Scientist: What surface does this nanobody cover?

Colleague: A mostly helical patch on a phosphopantetheine-binding protein from an unclassified Pseudomonas, where aromatic and aliphatic side chains lie among acidic ones. Every structure and outcome here comes from computation, not measurement.

Scientist: I number each chain sequentially, without an antibody scheme.

The target, possibly one domain of the protein, is: PKPELGQSRREFVAPQSELEQRLAGIWQELLKVEQVGLHDNFFELGGHSLLVVRLVSRIKTELYVEVPIQDAYLADDLGALAALVARNAGPAEHDYDAIFDALDELEAFDA

The starting binder is: QVQLVESGGGLVQPGGSLRLSCAASGFTENILGMGWYRQAPGKQRELVARFLSDGSTKYADSVKGRFTISGDNAKNTVYLQMNSLKPEDTAVYYCNANARRGFNIATLRRYWGQGTQVTVSS

Here is the predicted structure of the unmutated complex.
Amino acid sequence: PKPELGQSRREFVAPQSELEQRLAGIWQELLKVEQVGLHDNFFELGGHSLLVVRLVSRIKTELYVEVPIQDAYLADDLGALAALVARNAGPAEHDYDAIFDALDELEAFDA
Amino acid sequence: QVQLVESGGGLVQPGGSLRLSCAASGFTENILGMGWYRQAPGKQRELVARFLSDGSTKYADSVKGRFTISGDNAKNTVYLQMNSLKPEDTAVYYCNANARRGFNIATLRRYWGQGTQVTVSS
Repeated sequence: PKPELGQSRREFVAPQSELEQRLAGIWQELLKVEQVGLHDNFFELGGHSLLVVRLVSRIKTELYVEVPIQDAYLADDLGALAALVARNAGPAEHDYDAIFDALDELEAFDA
Repeated sequence: QVQLVESGGGLVQPGGSLRLSCAASGFTENILGMGWYRQAPGKQRELVARFLSDGSTKYADSVKGRFTISGDNAKNTVYLQMNSLKPEDTAVYYCNANARRGFNIATLRRYWGQGTQVTVSS
């Protein structure tokens, strides 16, 4: 029989997106851990409420996104935090071709 | 501080080839995409090719099949291989980079190089 562990048995999944990788780096520095996976929980890795305040501050100063501290507190894992940050980055216009095409049309070109 | 430096322009016969390079330096921002634009005298600047940070590309219809954009994200450099050049390709070619601070799209800024002349003699 396989005993049920008191800790997560989730497989390690490395951060995939640039945002996830940047957030993992912030966690590594704040928590003083070598590795942070997408399914890791901030508090299970040694986080606490004061560190959440610092986490939100780092997200604001380094990533230029303001997130409500209570939402950051409630994020279940790095992936959920990344989703929260993405939602708070403003409209998710990740179609950069469309954005750049629109900017081409708005900027004056000699004709 | 922030610079886009184009190279590789020049005079070439119709049917010839040129390779343009653009090196971005001094950026502390996240470059979301780089590209080449061109402007002939009396005409509007137009997109030639775009290379996004995810590796995707876009080309103007007039250059598809003849021009290839590629990038080296580690060096913040983009290249434009121009084959089968025509007199209509004669223009000043400008490198562009679009970058933002962090992950807030509202901080997006567009940067332009000084341009490099490409002349295809008839």

What does S53R/N98M do?

Colleague: It ranks about the same, so the start remains the incumbent. In CDR2, R53 only grazes target E18. In CDR3, M98 adds target I99 and L103 to the asparagine's contact with F100. Binder L32 and L108 lose F100, however, which may cancel the gain.

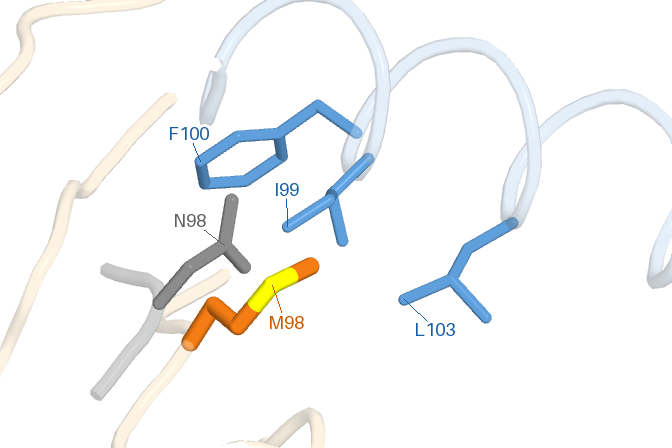
N98M beside target I99, F100 and L103, with the old side chain gray, the new one orange and target residues blue. In every panel, a dashed line is a polar contact in that particular model; only those that persist from model to model count as bonds in the text.

Scientist: And K58L/R101N/R110P?

Colleague: That candidate ranks worse and has no reliable pose. It removes the salt bridges from CDR2's K58 to target D101 and from CDR3's R110 to target D104 and E107, plus R101's hydrogen bond to target Y64. Shedding positive charge probably suits this acidic surface poorly.

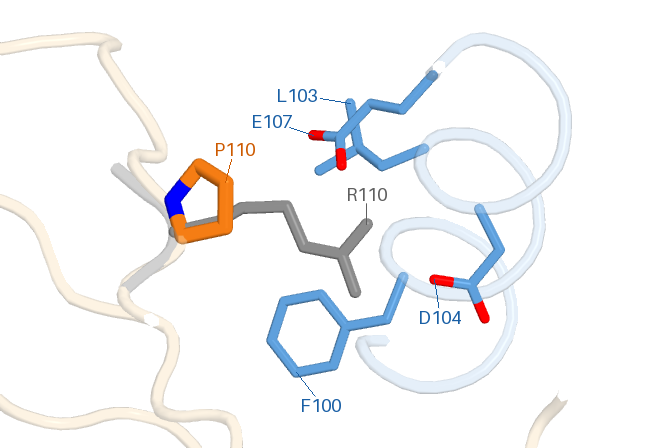
R110P laid onto the earlier pose, near target L103, D104 and E107.

Scientist: How about G33A/I105F?

Colleague: It ranks far better and becomes the incumbent. In CDR1, A33 rests against target F100, which glycine hardly reached. In CDR3, F105 keeps isoleucine's contacts with target Y96 and I99, adding P91 and a backbone hydrogen bond with A89. Both substitutions plausibly fill nonpolar space, though their contributions can't be separated.

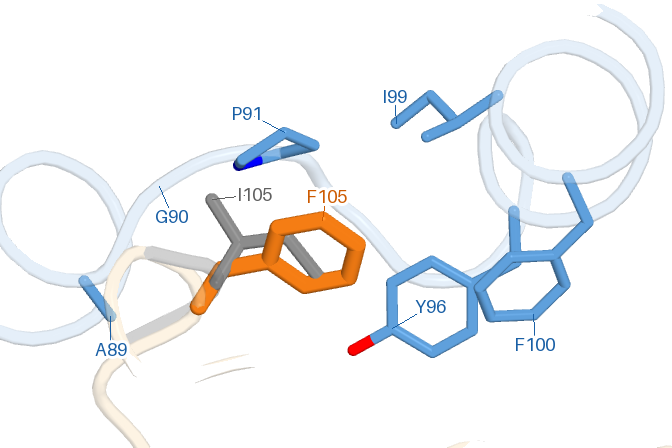
I105F among target A89, P91, Y96 and I99.

Scientist: What comes of R50T/D54G/K58R, all in CDR2?

Colleague: A far worse ranking. Threonine still touches target F100 but lacks R50's salt bridges to D97, D101 and D104. Binder R58 pairs with target D104 instead of D101, and G54 makes a backbone hydrogen bond to target Y96. The pose shifts, and binder L32 and A33 lose their aromatic contacts. R50 may be an anchor.

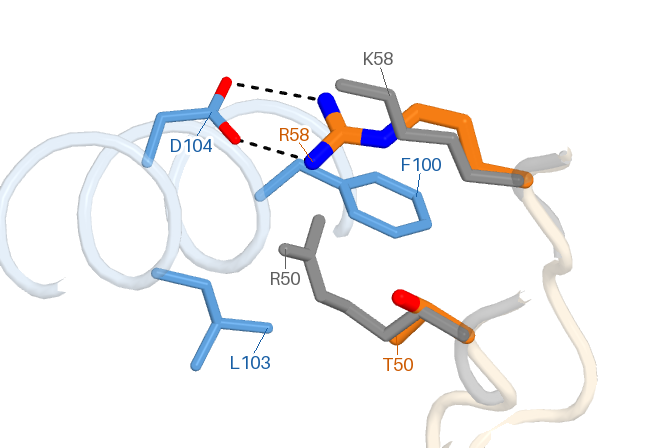
R50T/K58R near target F100, L103 and D104, with the old binder laid onto the new pose.

Scientist: And N104S, in CDR3?

Colleague: This ranks far worse. Serine still lies against target Y64, but asparagine's hydrogen bond to that residue's backbone disappears, as does binder D54's contact with target E93. The shorter side chain presumably can't reach far enough to pin the loop.

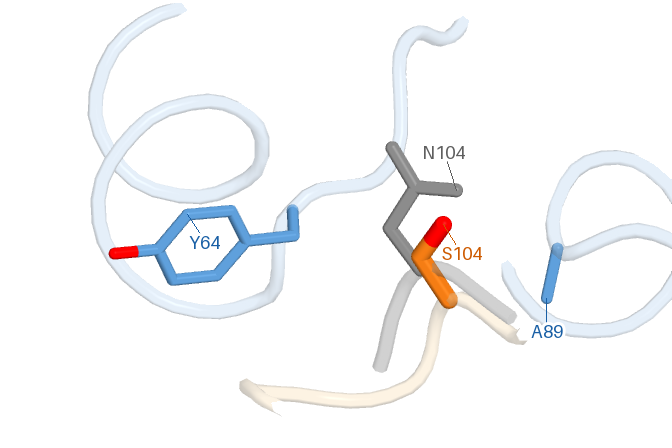
N104S beside target Y64 and A89.

Scientist: What about R101Y in the same loop?

Colleague: It comes out far worse. Arginine lies against target Y64, whereas the tyrosine candidate can't be placed with confidence. Losing a flexible, positive side chain may matter, but the contacts don't establish why.

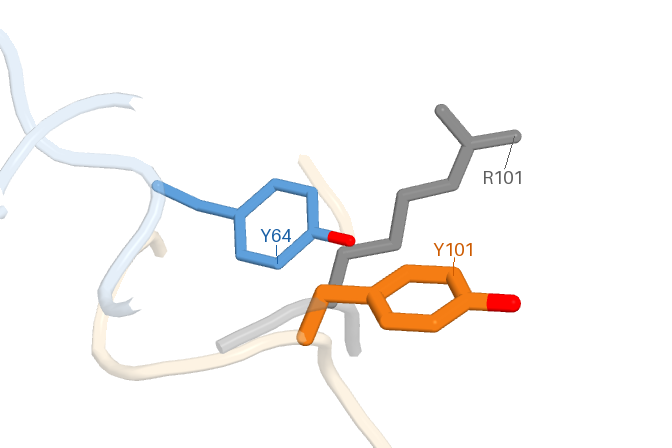
R101Y beside target Y64.

Scientist: How does N98Y/F105L fare?

Colleague: Far worse than the incumbent, without a dependable pose. Tyrosine might crowd the spot where binder N98 meets target F100, and leucine might not span target P91, Y96 and I99 as the ring does. Either CDR3 substitution could be responsible.

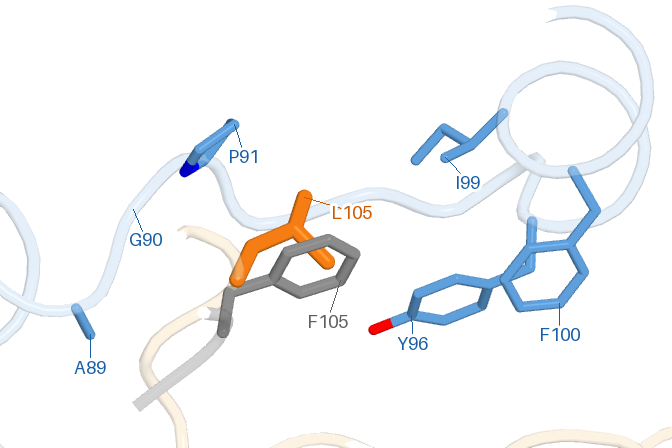
F105L near target A89, P91, Y96 and I99.

Scientist: And L32V, in CDR1?

Colleague: It ranks better and is carried forward. Leucine touches target Y96 and F100, while valine touches only Y96. A lost contact doesn't itself explain a gain, but a smaller residue may fit more easily now that binder A33 also meets F100.

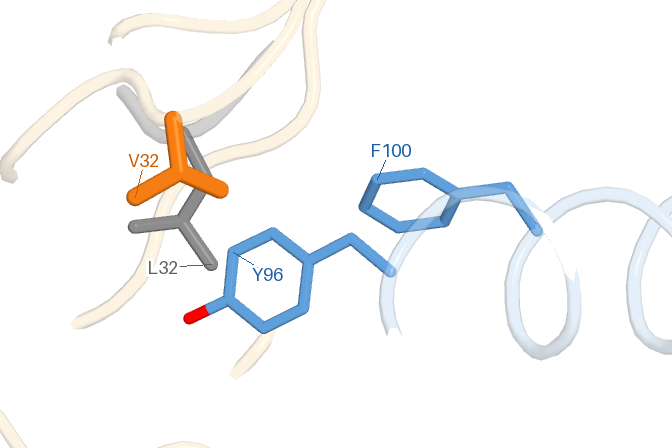
L32V beside target Y96 and F100.

Scientist: What happens with R100M/F105W in CDR3?

Colleague: The pair ranks far worse. Tryptophan keeps phenylalanine's contacts and adds target F100, yet binder V32 loses target Y96. Methionine finds no stable partner where arginine brushed Y96. The larger ring may displace its neighbours, or the lost charge may matter.

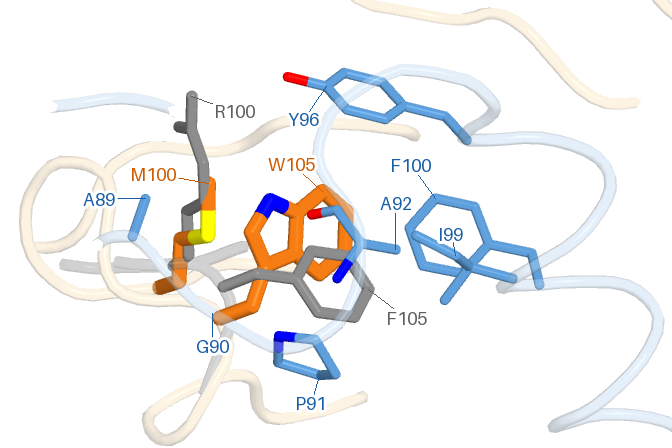
R100M/F105W near target P91, Y96, I99 and F100.

Scientist: And D54Y/F105M/R110H?

Colleague: That ranks far worse, with no trustworthy pose. It removes a CDR2 acid near target E93, which sounds helpful, but also gives up CDR3's F105 ring and the arginine that bridges target D104 and E107. Those losses could outweigh any relief.

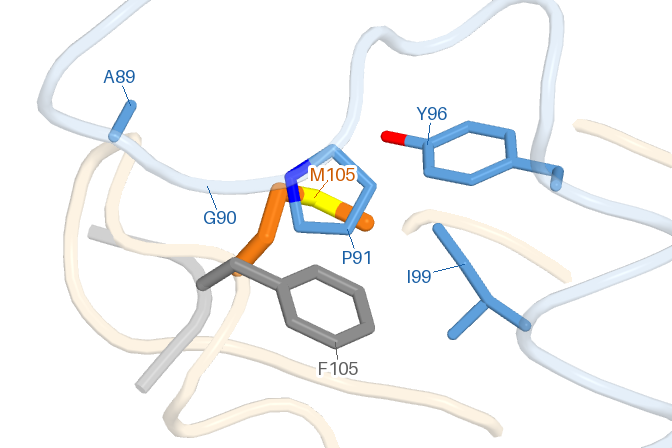
F105M near target A89, P91, Y96 and I99.

Scientist: What about V32W/K58R/F103P, one in each CDR?

Colleague: The ranking is far worse, and the placement is uncertain. In the incumbent, F103 nestles among target E18, L19, R22 and L63, sharing a backbone hydrogen bond with L63. Proline has neither an aromatic ring nor a backbone NH. Tryptophan could also crowd target Y96, and R58 could alter lysine's pairing with target D101.

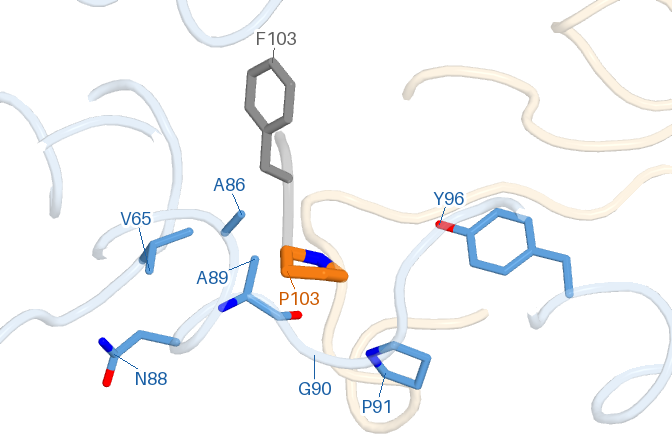
F103P laid onto the earlier pose, with target V65, A89, P91 and Y96.

Scientist: And V32H alone?

Colleague: It ranks far worse. Histidine keeps target Y96 and reaches F100, as leucine did, while binder K58 loses target D97. This CDR1 site seems to prefer a compact, nonpolar side chain to one that touches more.

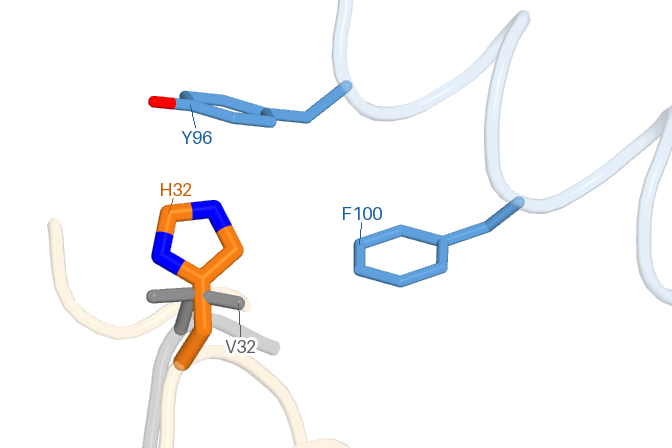
V32H beside target Y96 and F100.

Scientist: What does L52S/S53R/D54L do in CDR2?

Colleague: It ranks better and takes over as incumbent. R53 replaces serine's hydrogen bond to target E93 with salt bridges to E18 and E93. L54 sits against target E93 and H94, where aspartate brought a like charge near E93. S52 gives up leucine's contacts with target Y96 and F100, while binder S56 gains a hydrogen bond to target D97. Better charge matching is a likely explanation.

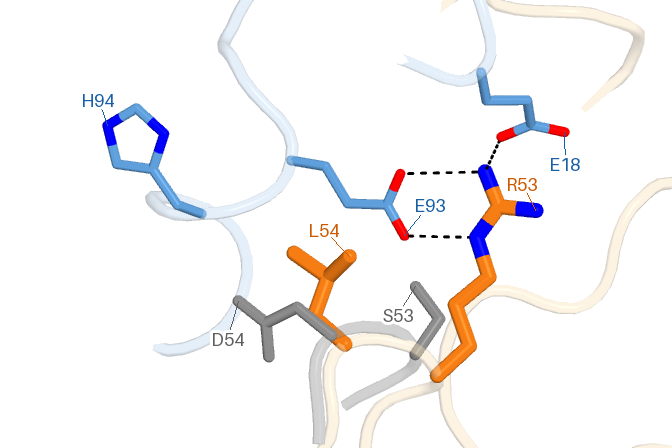
S53R/D54L beside target E18, E93 and H94.

Scientist: And V32L/F105I?

Colleague: Restoring those starting residues ranks far worse. L32 trades target E93 for F100, and I105 loses target P91 and the backbone bond with A89. Leucine already ranks below valine in isolation, so the missing ring can't take all the blame.

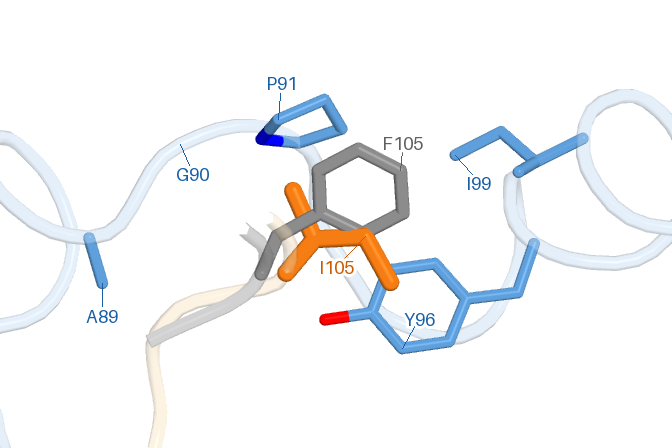
F105I near target A89, P91, Y96 and I99.

Scientist: How about N98I/G102D, in CDR3?

Colleague: Far worse, and no convincing pose emerges. Binder N98 contacts target F100, and G102 skims target L63 and Y64. Aspartate may restrict the loop or bring unwelcome negative charge, and branched isoleucine may fit poorly, but neither is tested alone.

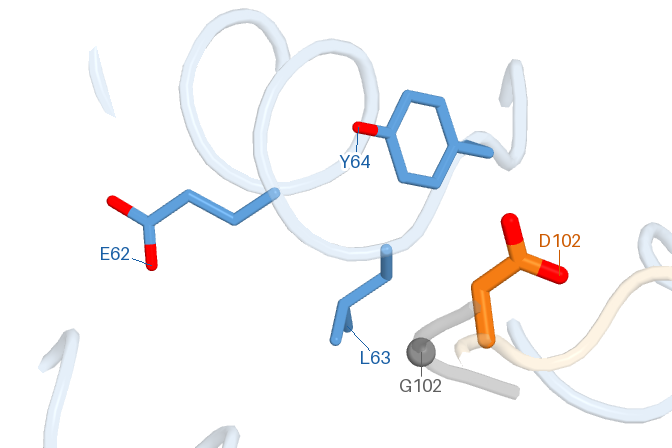
G102D near target E62, L63 and Y64.

Scientist: And R53D, in CDR2?

Colleague: Reversing that charge ranks far worse. The salt bridges to target E18 and E93 vanish, leaving an acid near E18. Binder V32, L54 and S56 also lose target E93, H94 and D97, respectively. Arginine appears valuable in this loop, although S53R/N98M brings no net gain, so its benefit may depend on its neighbours.

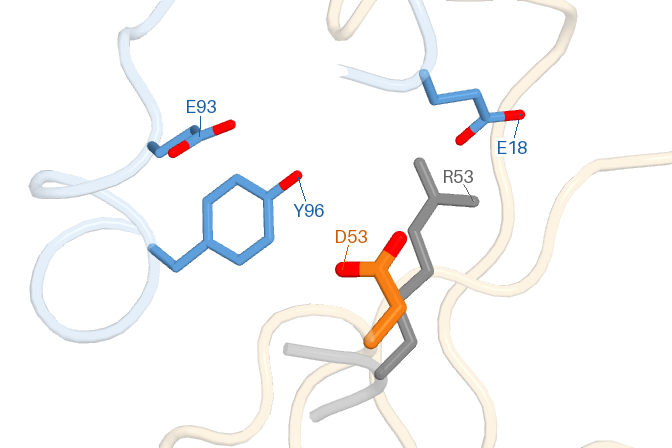
R53D near target E18, E93 and Y96.

Scientist: Which design is best overall?

Colleague: The one carrying L32V/G33A/L52S/S53R/D54L/I105F. It ranks far better than the start, and its interface is predicted with moderate confidence.

Its sequence is: QVQLVESGGGLVQPGGSLRLSCAASGFTENIVAMGWYRQAPGKQRELVARFSRLGSTKYADSVKGRFTISGDNAKNTVYLQMNSLKPEDTAVYYCNANARRGFNFATLRRYWGQGTQVTVSS

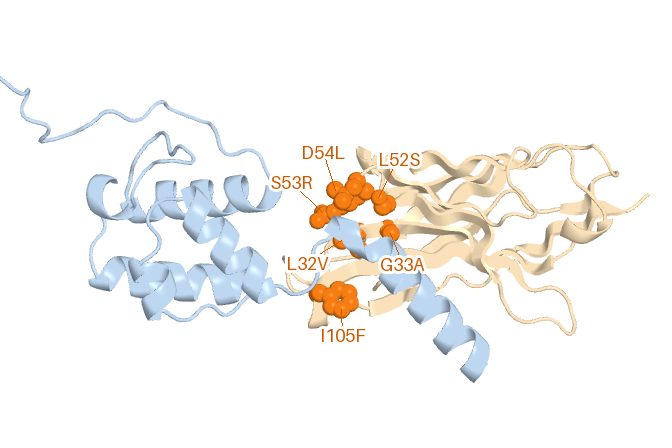
The final complex, with the target pale blue, the binder pale orange and side chains that differ from the start as orange spheres.

Scientist: So what does this target want from a binder?

Colleague: The predictions favor closely fitted nonpolar side chains around target Y96, I99 and F100: small ones at binder 32 and 33, and phenylalanine at 105. Around target L63 and Y64, they favor keeping binder R101, the F103 ring and N104's hydrogen bond.

They also favor positive charge facing the target's acids: binder R50 toward D97, D101 and D104, R53 toward E18 and E93, K58 toward D101, and R110 toward D104 and E107, with uncharged leucine at binder 54. Single substitutions support the choices at binder 32, 53, 101 and 104, while the rest lean on contacts and combined changes.

The predictions discourage an acid at binder 53, extra bulk at 32, serine at 104, tyrosine at 101 and stripping away the salt bridges. Added contact alone is a poor guide, since a larger side chain can touch more of this target and still rank worse.